# Fitting a minibinder to an acidic site on a STAS/SEC14 protein

How does a small protein grip a surface where oily side chains lie among charged ones? This site on a STAS/SEC14 domain-containing protein from Shewanella mixes nonpolar patches with glutamates and aspartates, across both helices and loops. A binder has to cover the former without stripping water from the latter and offering nothing in return.

Target sequence: MVSLSFGCTINHLDSNIAEVIVDSGVELSIEMVEELDNYLKGFYPHDFALLVNKKNKYTYTYEAQLCLASLEHQRALAILYHDLQNEHIPPLLSQRVALDNINVKIFPATKLGQNSAINWLKDILSKTA

Starting binder, 63 residues: MSELEREAKRLFDFLYLFQRPNLEKKGGLKKLIRAIKVAKEKLKMGYPVEYVKRIALKILNSN

Here is the predicted structure of the unmutated complex.
């Protein structure tokens, strides 16, 4: 478990899967995306996938949203959401998914939902290897 | 949302769309981030959008 200076915790779940938890009240900037990218590419010099655990409420700048799901060597992004009333992929990310065929999927933050997310990430990684 | 904010978002969209074919290449995202950061800084300083676009495109086209 590693904490980045802007309030982001990274848990390495597998040789090629990392969980990301952003602290409550953070506004993710493009500088923070760059820091995350630099950290993860140093740890994963090969294909990997992210599990974004939206345990806390945080936001993104517009320009940071354009860079999401495009970290170097990142092949898939699973999102665990805790608020069932607001479970949807952000509009800019949905646009990128359609345009760039990016592997993004949302899952409920239940035990079964988390297991399903990890299995989906492993499936995507096995197909792109 | 102000007109300047709208113009900035349109510029960031343009830079993303220009760079998207290269995002999977080594350093592709880093180059986009650099171009956007420079563009954001120049817009804050009051430079015209067309000038800022030219500067940002030079970054995206660099080796």
């Amino acid at each position: 478990m590693v904490s980045l200076s802007f309030g982001c915790t990274i848990n390495h779940l597998d040789s090629n899967i990392a969980e990301v938890i952003v602290d409550s009240g953070v506004e993710l900037s493009i500088e923070m995306v760059e820091e995350l990218d630099n950290y993860l590419k140093g740890f994963y010099p090969h294909d990997f996938a992210l599990l974004v655990n939206k345990k806390n409420k945080y936001t993104y700048t517009y320009e940071a949203q354009l860079c999401l799901a495009s970290l170097e060597h990142q092949r898939a992004l699973a999102i665990l959401y805790h608020d069932l009333q607001n479970e949807h992929i952000p509009p800019l990310l949905s646009q990128r998914v359609a345009l760039d065929n990016i592997n993004v999927k949302i899952f409920p933050a239940t035990k079964l939902g988390q297991n399903s997310a990890i299995n989906w990430l492993k499936d995507i990684l096995s197909k792109t290897a | 949302m102000s007109e300047l904010e709208r113009e900035a978002k349109r510029l960031f969209d343009f830079l993303y769309l220009f760079q998207r074919p290269n995002l999977e290449k080594k350093g592709g995202l880093k180059k986009l981030i650099r171009a956007i950061k420079v563009a954001k800084e120049k817009l804050k300083m009051g430079y015209p959008v067309e000038y800022v676009k030219r500067i940002a495109l030079k970054i995206l086209n660099s080796n």

The starting binder meets the target with its first two helices. Each trial makes one substitution in the baseline, the best design so far. The structures and binding effects described here may be plausible, but all are computed rather than measured.

## 1. Lys9 to Arg

If the Lys9 to Arg variant were built, would it bind better than the starting design?

Prediction: Most likely, yes.

On the binder's first helix, both side chains rest against target Tyr62. Arginine's flat guanidinium group may suit the aromatic ring better than lysine's amine, though the contacts alone do not explain the gain. Arg9 joins the baseline.

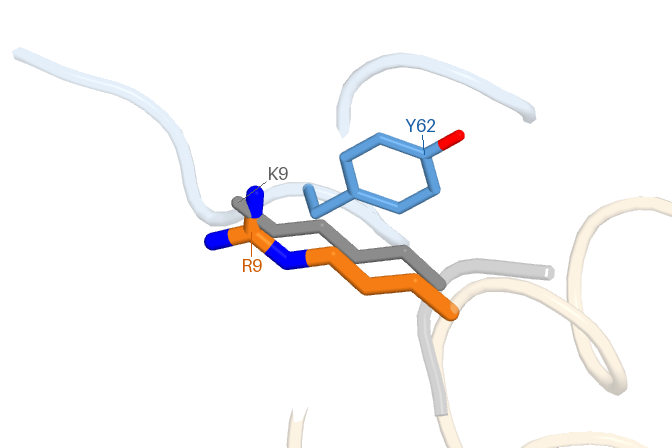
Lys9 to Arg beside target Tyr62, with the old side chain in gray, the new one in orange and the target in blue. Throughout, dashed lines are the polar contacts of just the one model drawn; the description keeps to bonds found in a majority of the models.

## 2. Arg9 to Tyr

Which way does affinity move with Arg9 to Tyr?

Prediction: It is expected to stay about where it is.

Tyrosine keeps the contact with target Tyr62. Since it matches arginine, which outranks lysine, a flat group may matter more here than a positive charge. Arg9 stays.

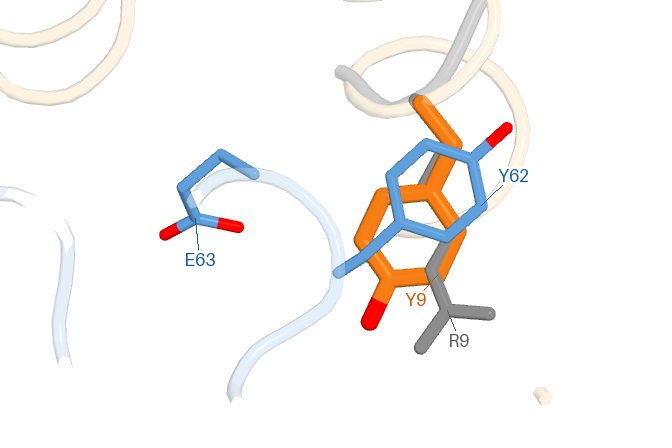
Arg9 to Tyr, with target Tyr62 and Glu63.

## 3. Arg20 to Met

After Arg20 to Met, does the binder attach better?

Prediction: No, it should attach about as before.

Arg20, on the first helix, forms a salt bridge with target Asp100 and a hydrogen bond to the backbone of target Leu99. Methionine loses both but still lies against Asp100. Those polar bonds may barely repay the cost of displacing water. The baseline keeps Arg20.

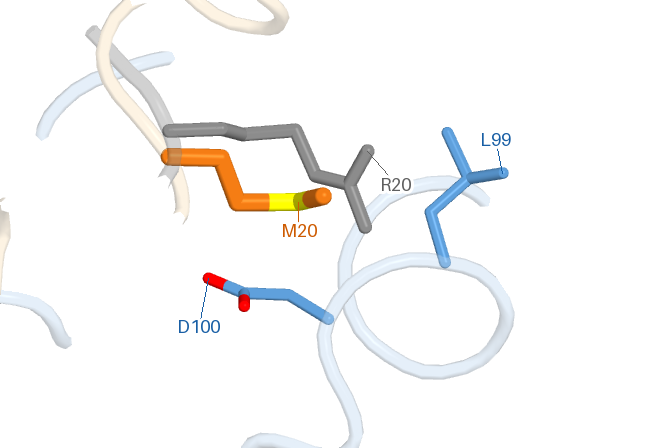
Arg20 to Met, with target Leu99 and Asp100.

## 4. Glu24 to Arg

Where does the Glu24 to Arg variant stand relative to the baseline?

Prediction: Far ahead in computed binding.

Glu24, in the loop after the binder's first helix, has no lasting partner. Arginine settles against target Ser70 and Gln74, and its backbone hydrogen-bonds to that of target His73. Its neighbors engage too: Leu23 meets target Ser70, Lys26 meets target Glu72, and the Gly27 backbone bonds to that same glutamate.

Recruiting the loop seems to outweigh losing binder Leu32's contact with target Cys67 and binder Lys40's salt bridge to target Glu31. Arg24 is carried forward.

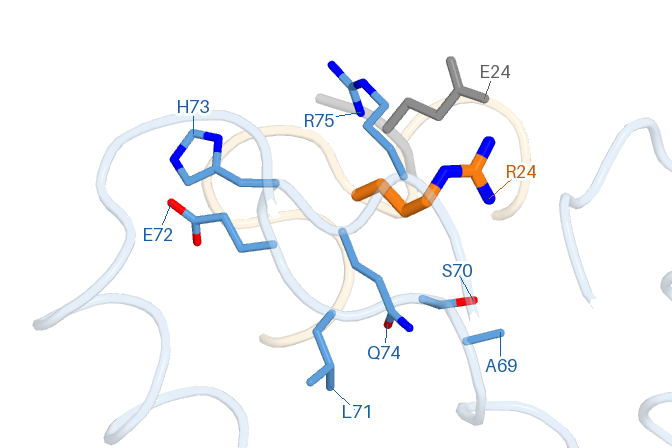
Glu24 to Arg, with the target stretch from Ala69 to Arg75.

## 5. Phe12 to Thr

Would a binder carrying Phe12 to Thr beat the baseline?

Prediction: Probably not; it would fall far short.

Phe12 projects from the first helix onto target Glu63. The smaller threonine only grazes target Glu63 and Leu66, and binder Lys37 loses its salt bridge to target Glu34. The ring probably fills space that threonine leaves empty.

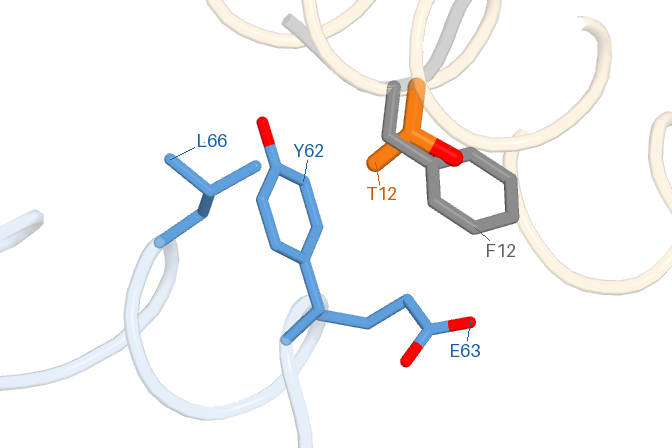
Phe12 to Thr, with target Tyr62, Glu63 and Leu66.

## 6. Asp13 to Trp

In which direction does Asp13 to Trp shift affinity?

Prediction: Neither; modelled binding holds roughly steady.

Asp13, on the first helix, touches and hydrogen-bonds to target Tyr62. Tryptophan instead spreads across target Leu66, Leu92, Gln95, Arg96 and Leu99. Binder Phe12 and the Arg9 backbone pick up contacts with target Tyr62, while binder Leu29 leaves target Ser70. The gains and losses may simply cancel, and Asp13 stays.

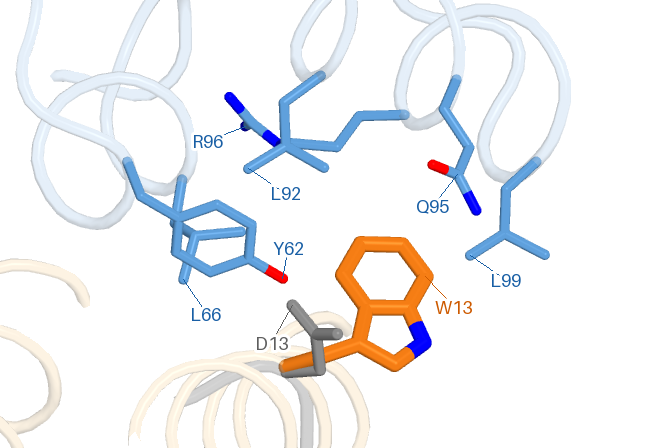
Asp13 to Trp, with target Tyr62, Leu66, Leu92, Gln95, Arg96 and Leu99.

## 7. Lys26 to Trp

Does the binder hold on better after Lys26 to Trp?

Prediction: No, it is expected to hold less well.

Either side chain lies against target Glu72, but the surrounding binder loop suffers. Leu23 and Arg24 leave target Ser70, and the backbone bond to target His73 disappears. Binder Lys40 regains its bridge to target Glu31, apparently too little compensation. The bulky indole may disturb how the loop sits.

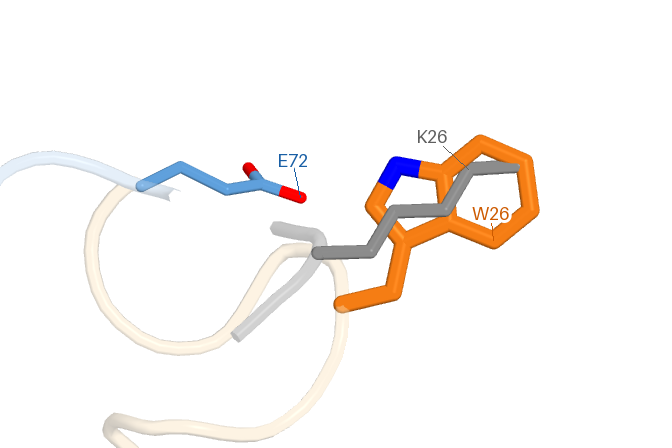
Lys26 to Trp, with target Glu72.

## 8. Ile36 to Asn

How does the Ile36 to Asn variant rank against the baseline?

Prediction: Far behind in modelled binding.

Ile36, on the second helix, nestles against target Ile30 and Glu63, whereas asparagine hardly reaches Ile30. Binder Phe12 gains contacts, but the losses elsewhere include the hydrogen bond from binder Tyr16 to target Asp100. A polar amide is likely a poor substitute for hydrocarbon on this patch.

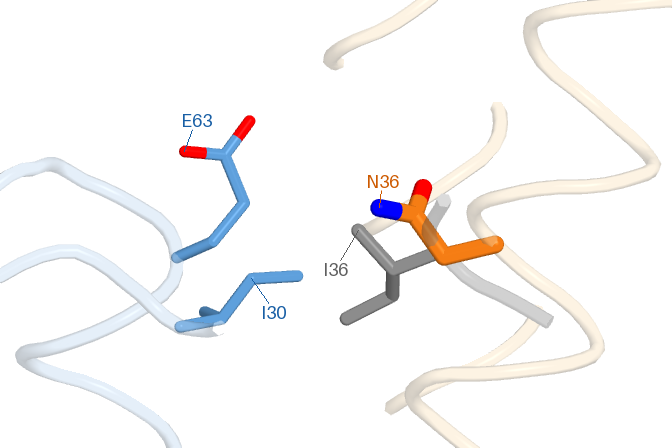
Ile36 to Asn, with target Ile30 and Glu63.

## 9. Arg24 to Met

If built, would the Arg24 to Met variant outdo the baseline?

Prediction: Probably not; it would bind less well.

Methionine only brushes target Gln74 and Arg75, without arginine's hold on target Ser70 and His73. Binder Lys37 also loses contact with target Glu31. A long, flexible side chain does not seem sufficient at this loop position.

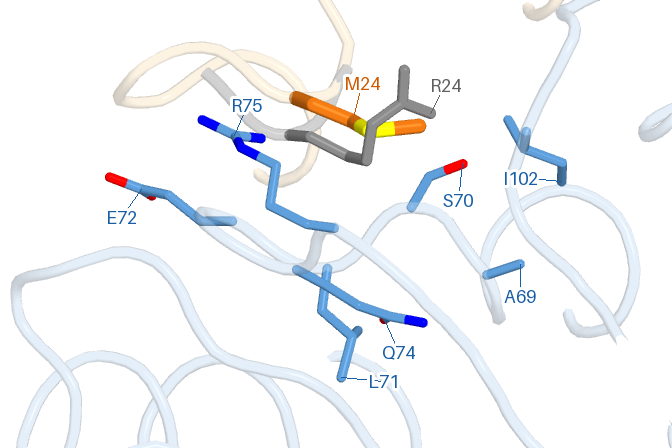
Arg24 to Met, with target residues including Ser70, Gln74 and Arg75.

## 10. Phe12 to Tyr

Which way does Phe12 to Tyr move affinity?

Prediction: Downward, as computed.

The ring still meets target Glu63, but binder Lys40 no longer rests against that residue, and binder Glu5 comes close to it, pairing like charges. Binder Leu32 regains target Cys67 while binder Lys37 loses target Glu31. The added hydroxyl may unsettle the area around Glu63. Together with threonine, this suggests a need for nonpolar bulk.

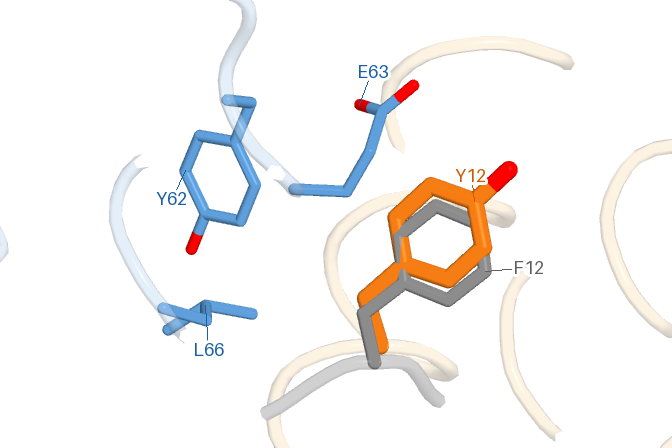
Phe12 to Tyr, with target Tyr62, Glu63 and Leu66.

## 11. Arg24 to Lys

Is attachment better after Arg24 to Lys?

Prediction: No, it is expected to be weaker.

Lysine keeps the charge but finds no stable partner. Binder Leu23 lets go of target Ser70, and binder Lys26 and Gly27 let go of target Glu72, although the Lys40 bridge to target Glu31 returns. With neither methionine nor lysine matching arginine, the guanidinium group's shape and bonding pattern probably help seat the loop.

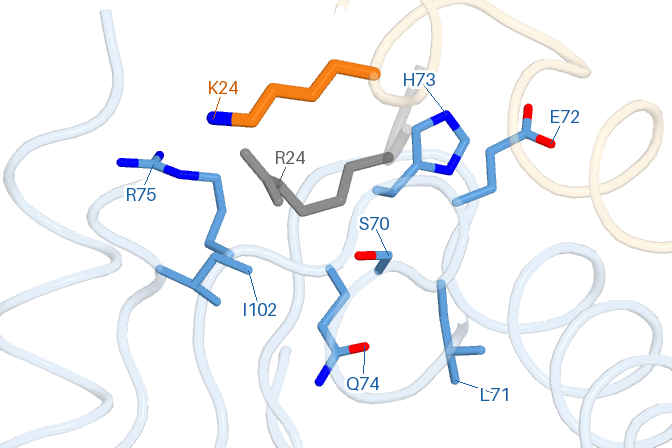
Arg24 to Lys, with target Ser70 through Arg75 and Ile102.

## 12. Ile36 to Val

Where does Ile36 to Val place the binder relative to the baseline?

Prediction: Behind it in computed binding.

Valine still touches target Ile30 and Glu63, so the contacts do not explain the drop. Being one carbon smaller, it may fill the space less snugly. That would fit the larger loss with asparagine, which gives up nonpolar character as well.

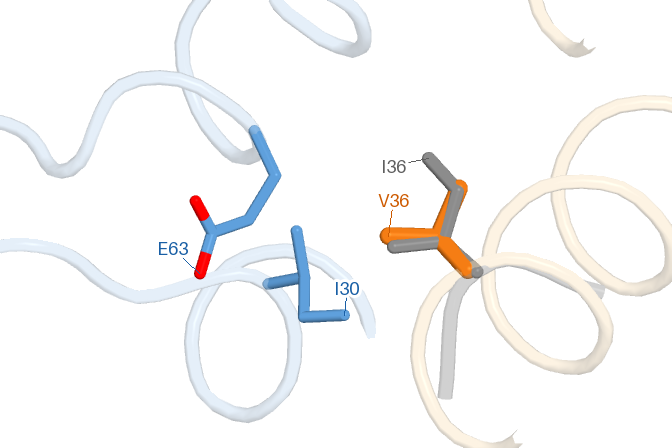
Ile36 to Val, with target Ile30 and Glu63.

## 13. Tyr51 to Glu

Would a Tyr51 to Glu variant bind better than the baseline?

Prediction: Most likely it would.

Position 51 lies on the binder's third helix, where neither residue makes lasting contact with the target. The interface offers no explanation, though an indirect effect on the binder's fold is possible. Glu51 joins Arg9 and Arg24 in the baseline.

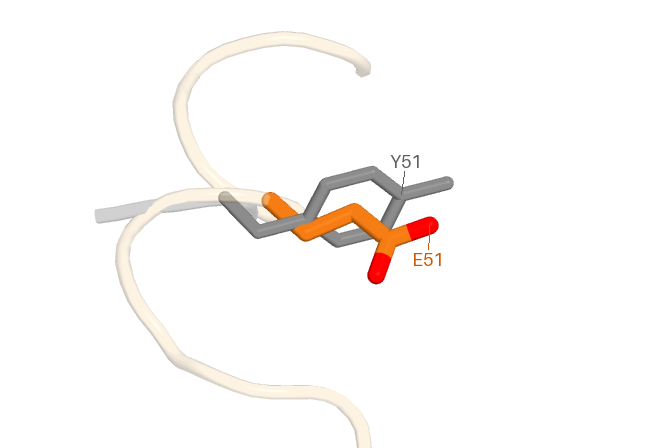
Tyr51 to Glu, with no target residue near enough to be drawn.

## 14. Leu29 to Tyr

What happens to affinity with Leu29 to Tyr?

Prediction: It drops sharply in the model.

Leu29, on the second helix, sits among target Asp37, Cys67, Ser70 and Leu71. Tyrosine keeps these neighbors, but binder Leu23 and Arg24 lose target Ser70, and Arg24 loses a hydrogen bond that it makes to the target Ala69 backbone in this baseline. Binder Lys40 regains target Glu31. The larger ring plausibly wedges the binder and target loops apart.

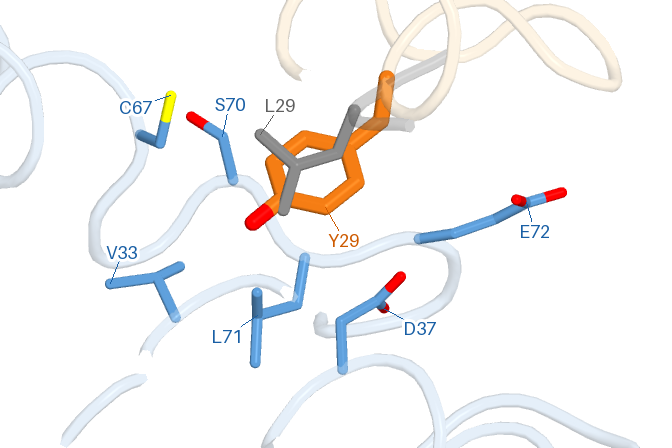
Leu29 to Tyr, with target residues including Asp37, Cys67, Ser70 and Leu71.

## 15. Gly27 to Glu

Does Gly27 to Glu make the binder attach more firmly?

Prediction: No, modelled attachment is much the same.

This loop position bonds to target Glu72 through its backbone, and glutamate preserves that bond. Binder Arg24, Lys26 and Lys30 lose their links to target Ala69, Glu72 and Glu34, respectively, at little apparent cost. Gly27 stays.

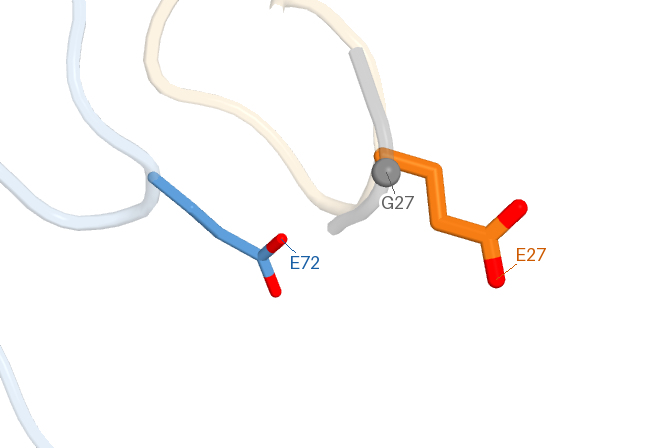
Gly27 to Glu, with target Glu72.

## 16. Gly27 to Asn

Where does the Gly27 to Asn variant stand against the baseline?

Prediction: Far behind in expected binding.

The backbone bond to target Glu72 disappears. Binder Tyr16 loses its hydrogen bonds to target Arg96 and Asp100, and Arg24 its bond to target Ala69, while binder Phe12 gains contacts. This suggests a shift of the whole binder. Since glutamate is tolerated, simply having a side chain is unlikely to be the problem; asparagine may favor a different loop shape.

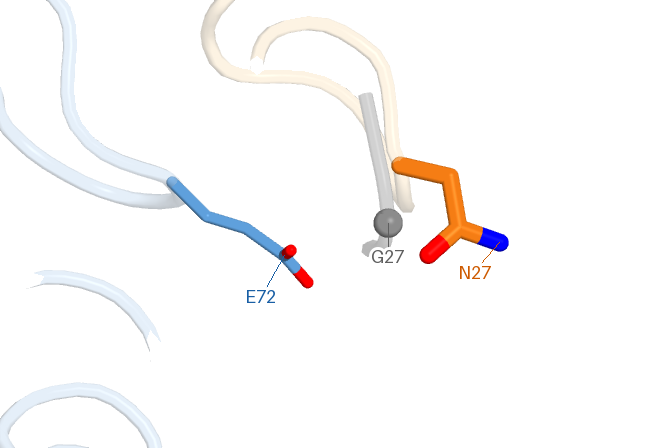
Gly27 to Asn, with target Glu72.

## 17. Lys30 to Arg

If the Lys30 to Arg variant were made, would it beat the baseline?

Prediction: Probably not; they would be about even.

Lys30, on the second helix, forms a salt bridge with target Glu34 and a hydrogen bond with target Asn38, but also lies near the positive target Lys41. Arginine merely skims Glu34. Losing attraction and repulsion together may leave little net change. Lys30 stays.

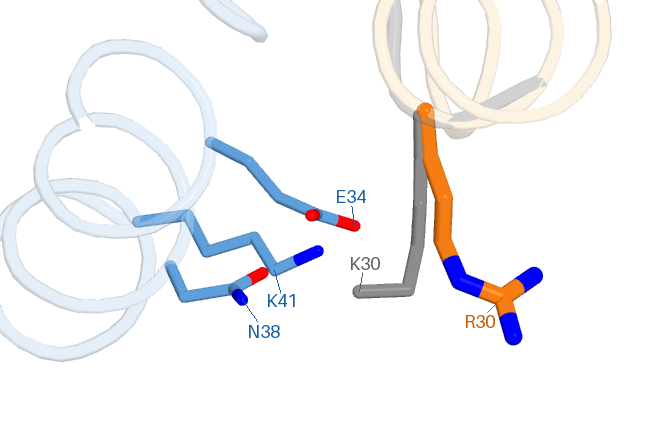
Lys30 to Arg, with target Glu34, Asn38 and Lys41.

## 18. Asp13 to Asn

Which way does affinity go with Asp13 to Asn?

Prediction: It is computed to stay roughly put.

Asparagine gives up the hydrogen bond to target Tyr62 and only lightly touches that residue and target Leu66. As with tryptophan, the result suggests that this bond is dispensable. The baseline keeps Asp13.

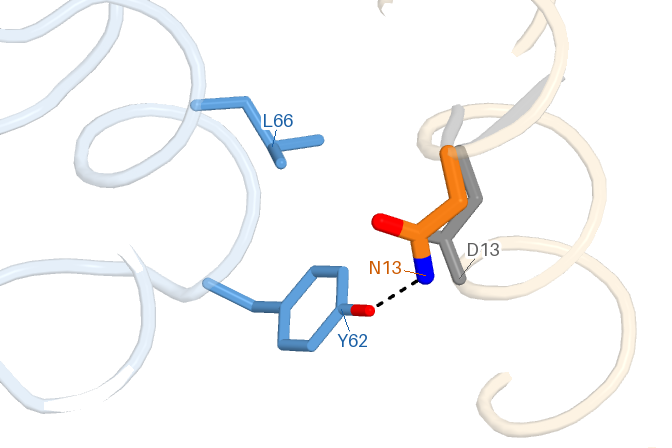
Asp13 to Asn, with target Tyr62 and Leu66.

## 19. Lys30 to Ser

Does the binder attach better after Lys30 to Ser?

Prediction: No, it should attach about as well as before.

Serine makes only glancing contact with target Asp37, Asn38 and Lys41. Lysine's polar bonds go, along with its closeness to a like charge. This agrees with the arginine result and suggests that position 30 contributes little on balance. Lys30 is retained.

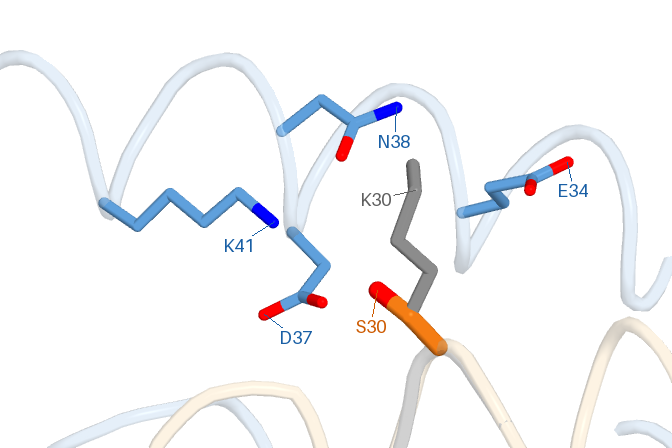
Lys30 to Ser, with target Glu34, Asp37, Asn38 and Lys41.

## What this target wants from a binder

The best design combines Lys9 to Arg, Glu24 to Arg and Tyr51 to Glu. It is predicted to bind far better than the start, with a confidently modelled interface.

Final sequence: MSELEREARRLFDFLYLFQRPNLRKKGGLKKLIRAIKVAKEKLKMGYPVEEVKRIALKILNSN

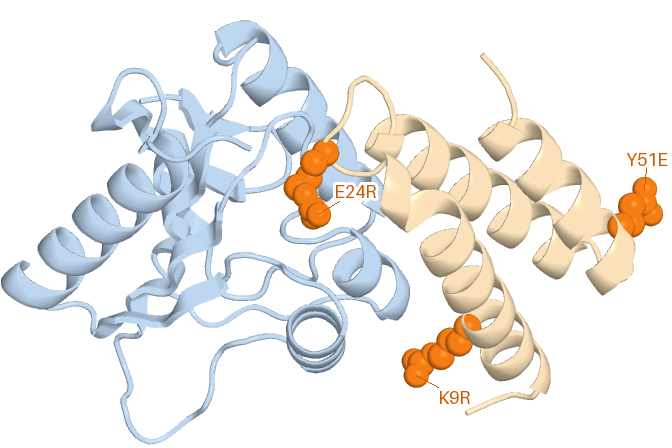
The final complex, with the target in pale blue, the binder in pale orange and the side chains that differ from the start as orange spheres.

The predictions favor closely fitted nonpolar side chains on the binder's helices: Phe12 against target Glu63, Leu29 against target Cys67 and Leu71, and Ile36 against target Ile30 and Glu63. Every replacement tried at these positions, whether smaller, larger or more polar, lowers predicted binding.

They also favor a binder loop seated along target Ala69 to His73, with arginine at position 24 and a backbone bond from position 27 to target Glu72. Glycine or glutamate serves at 27. The choices to avoid are asparagine there, tryptophan at 26, and glutamate, methionine or lysine at 24.

Elsewhere on the binder, arginine or tyrosine suits position 9 beside target Tyr62, and glutamate is favored over tyrosine at 51 for reasons the contacts do not reveal. Positions 13, 20 and 30 tolerate the substitutions tried. Binder Tyr16, Lys37 and Lys40 all bond to acidic target residues, but they are never varied, so their contribution to predicted binding remains untested.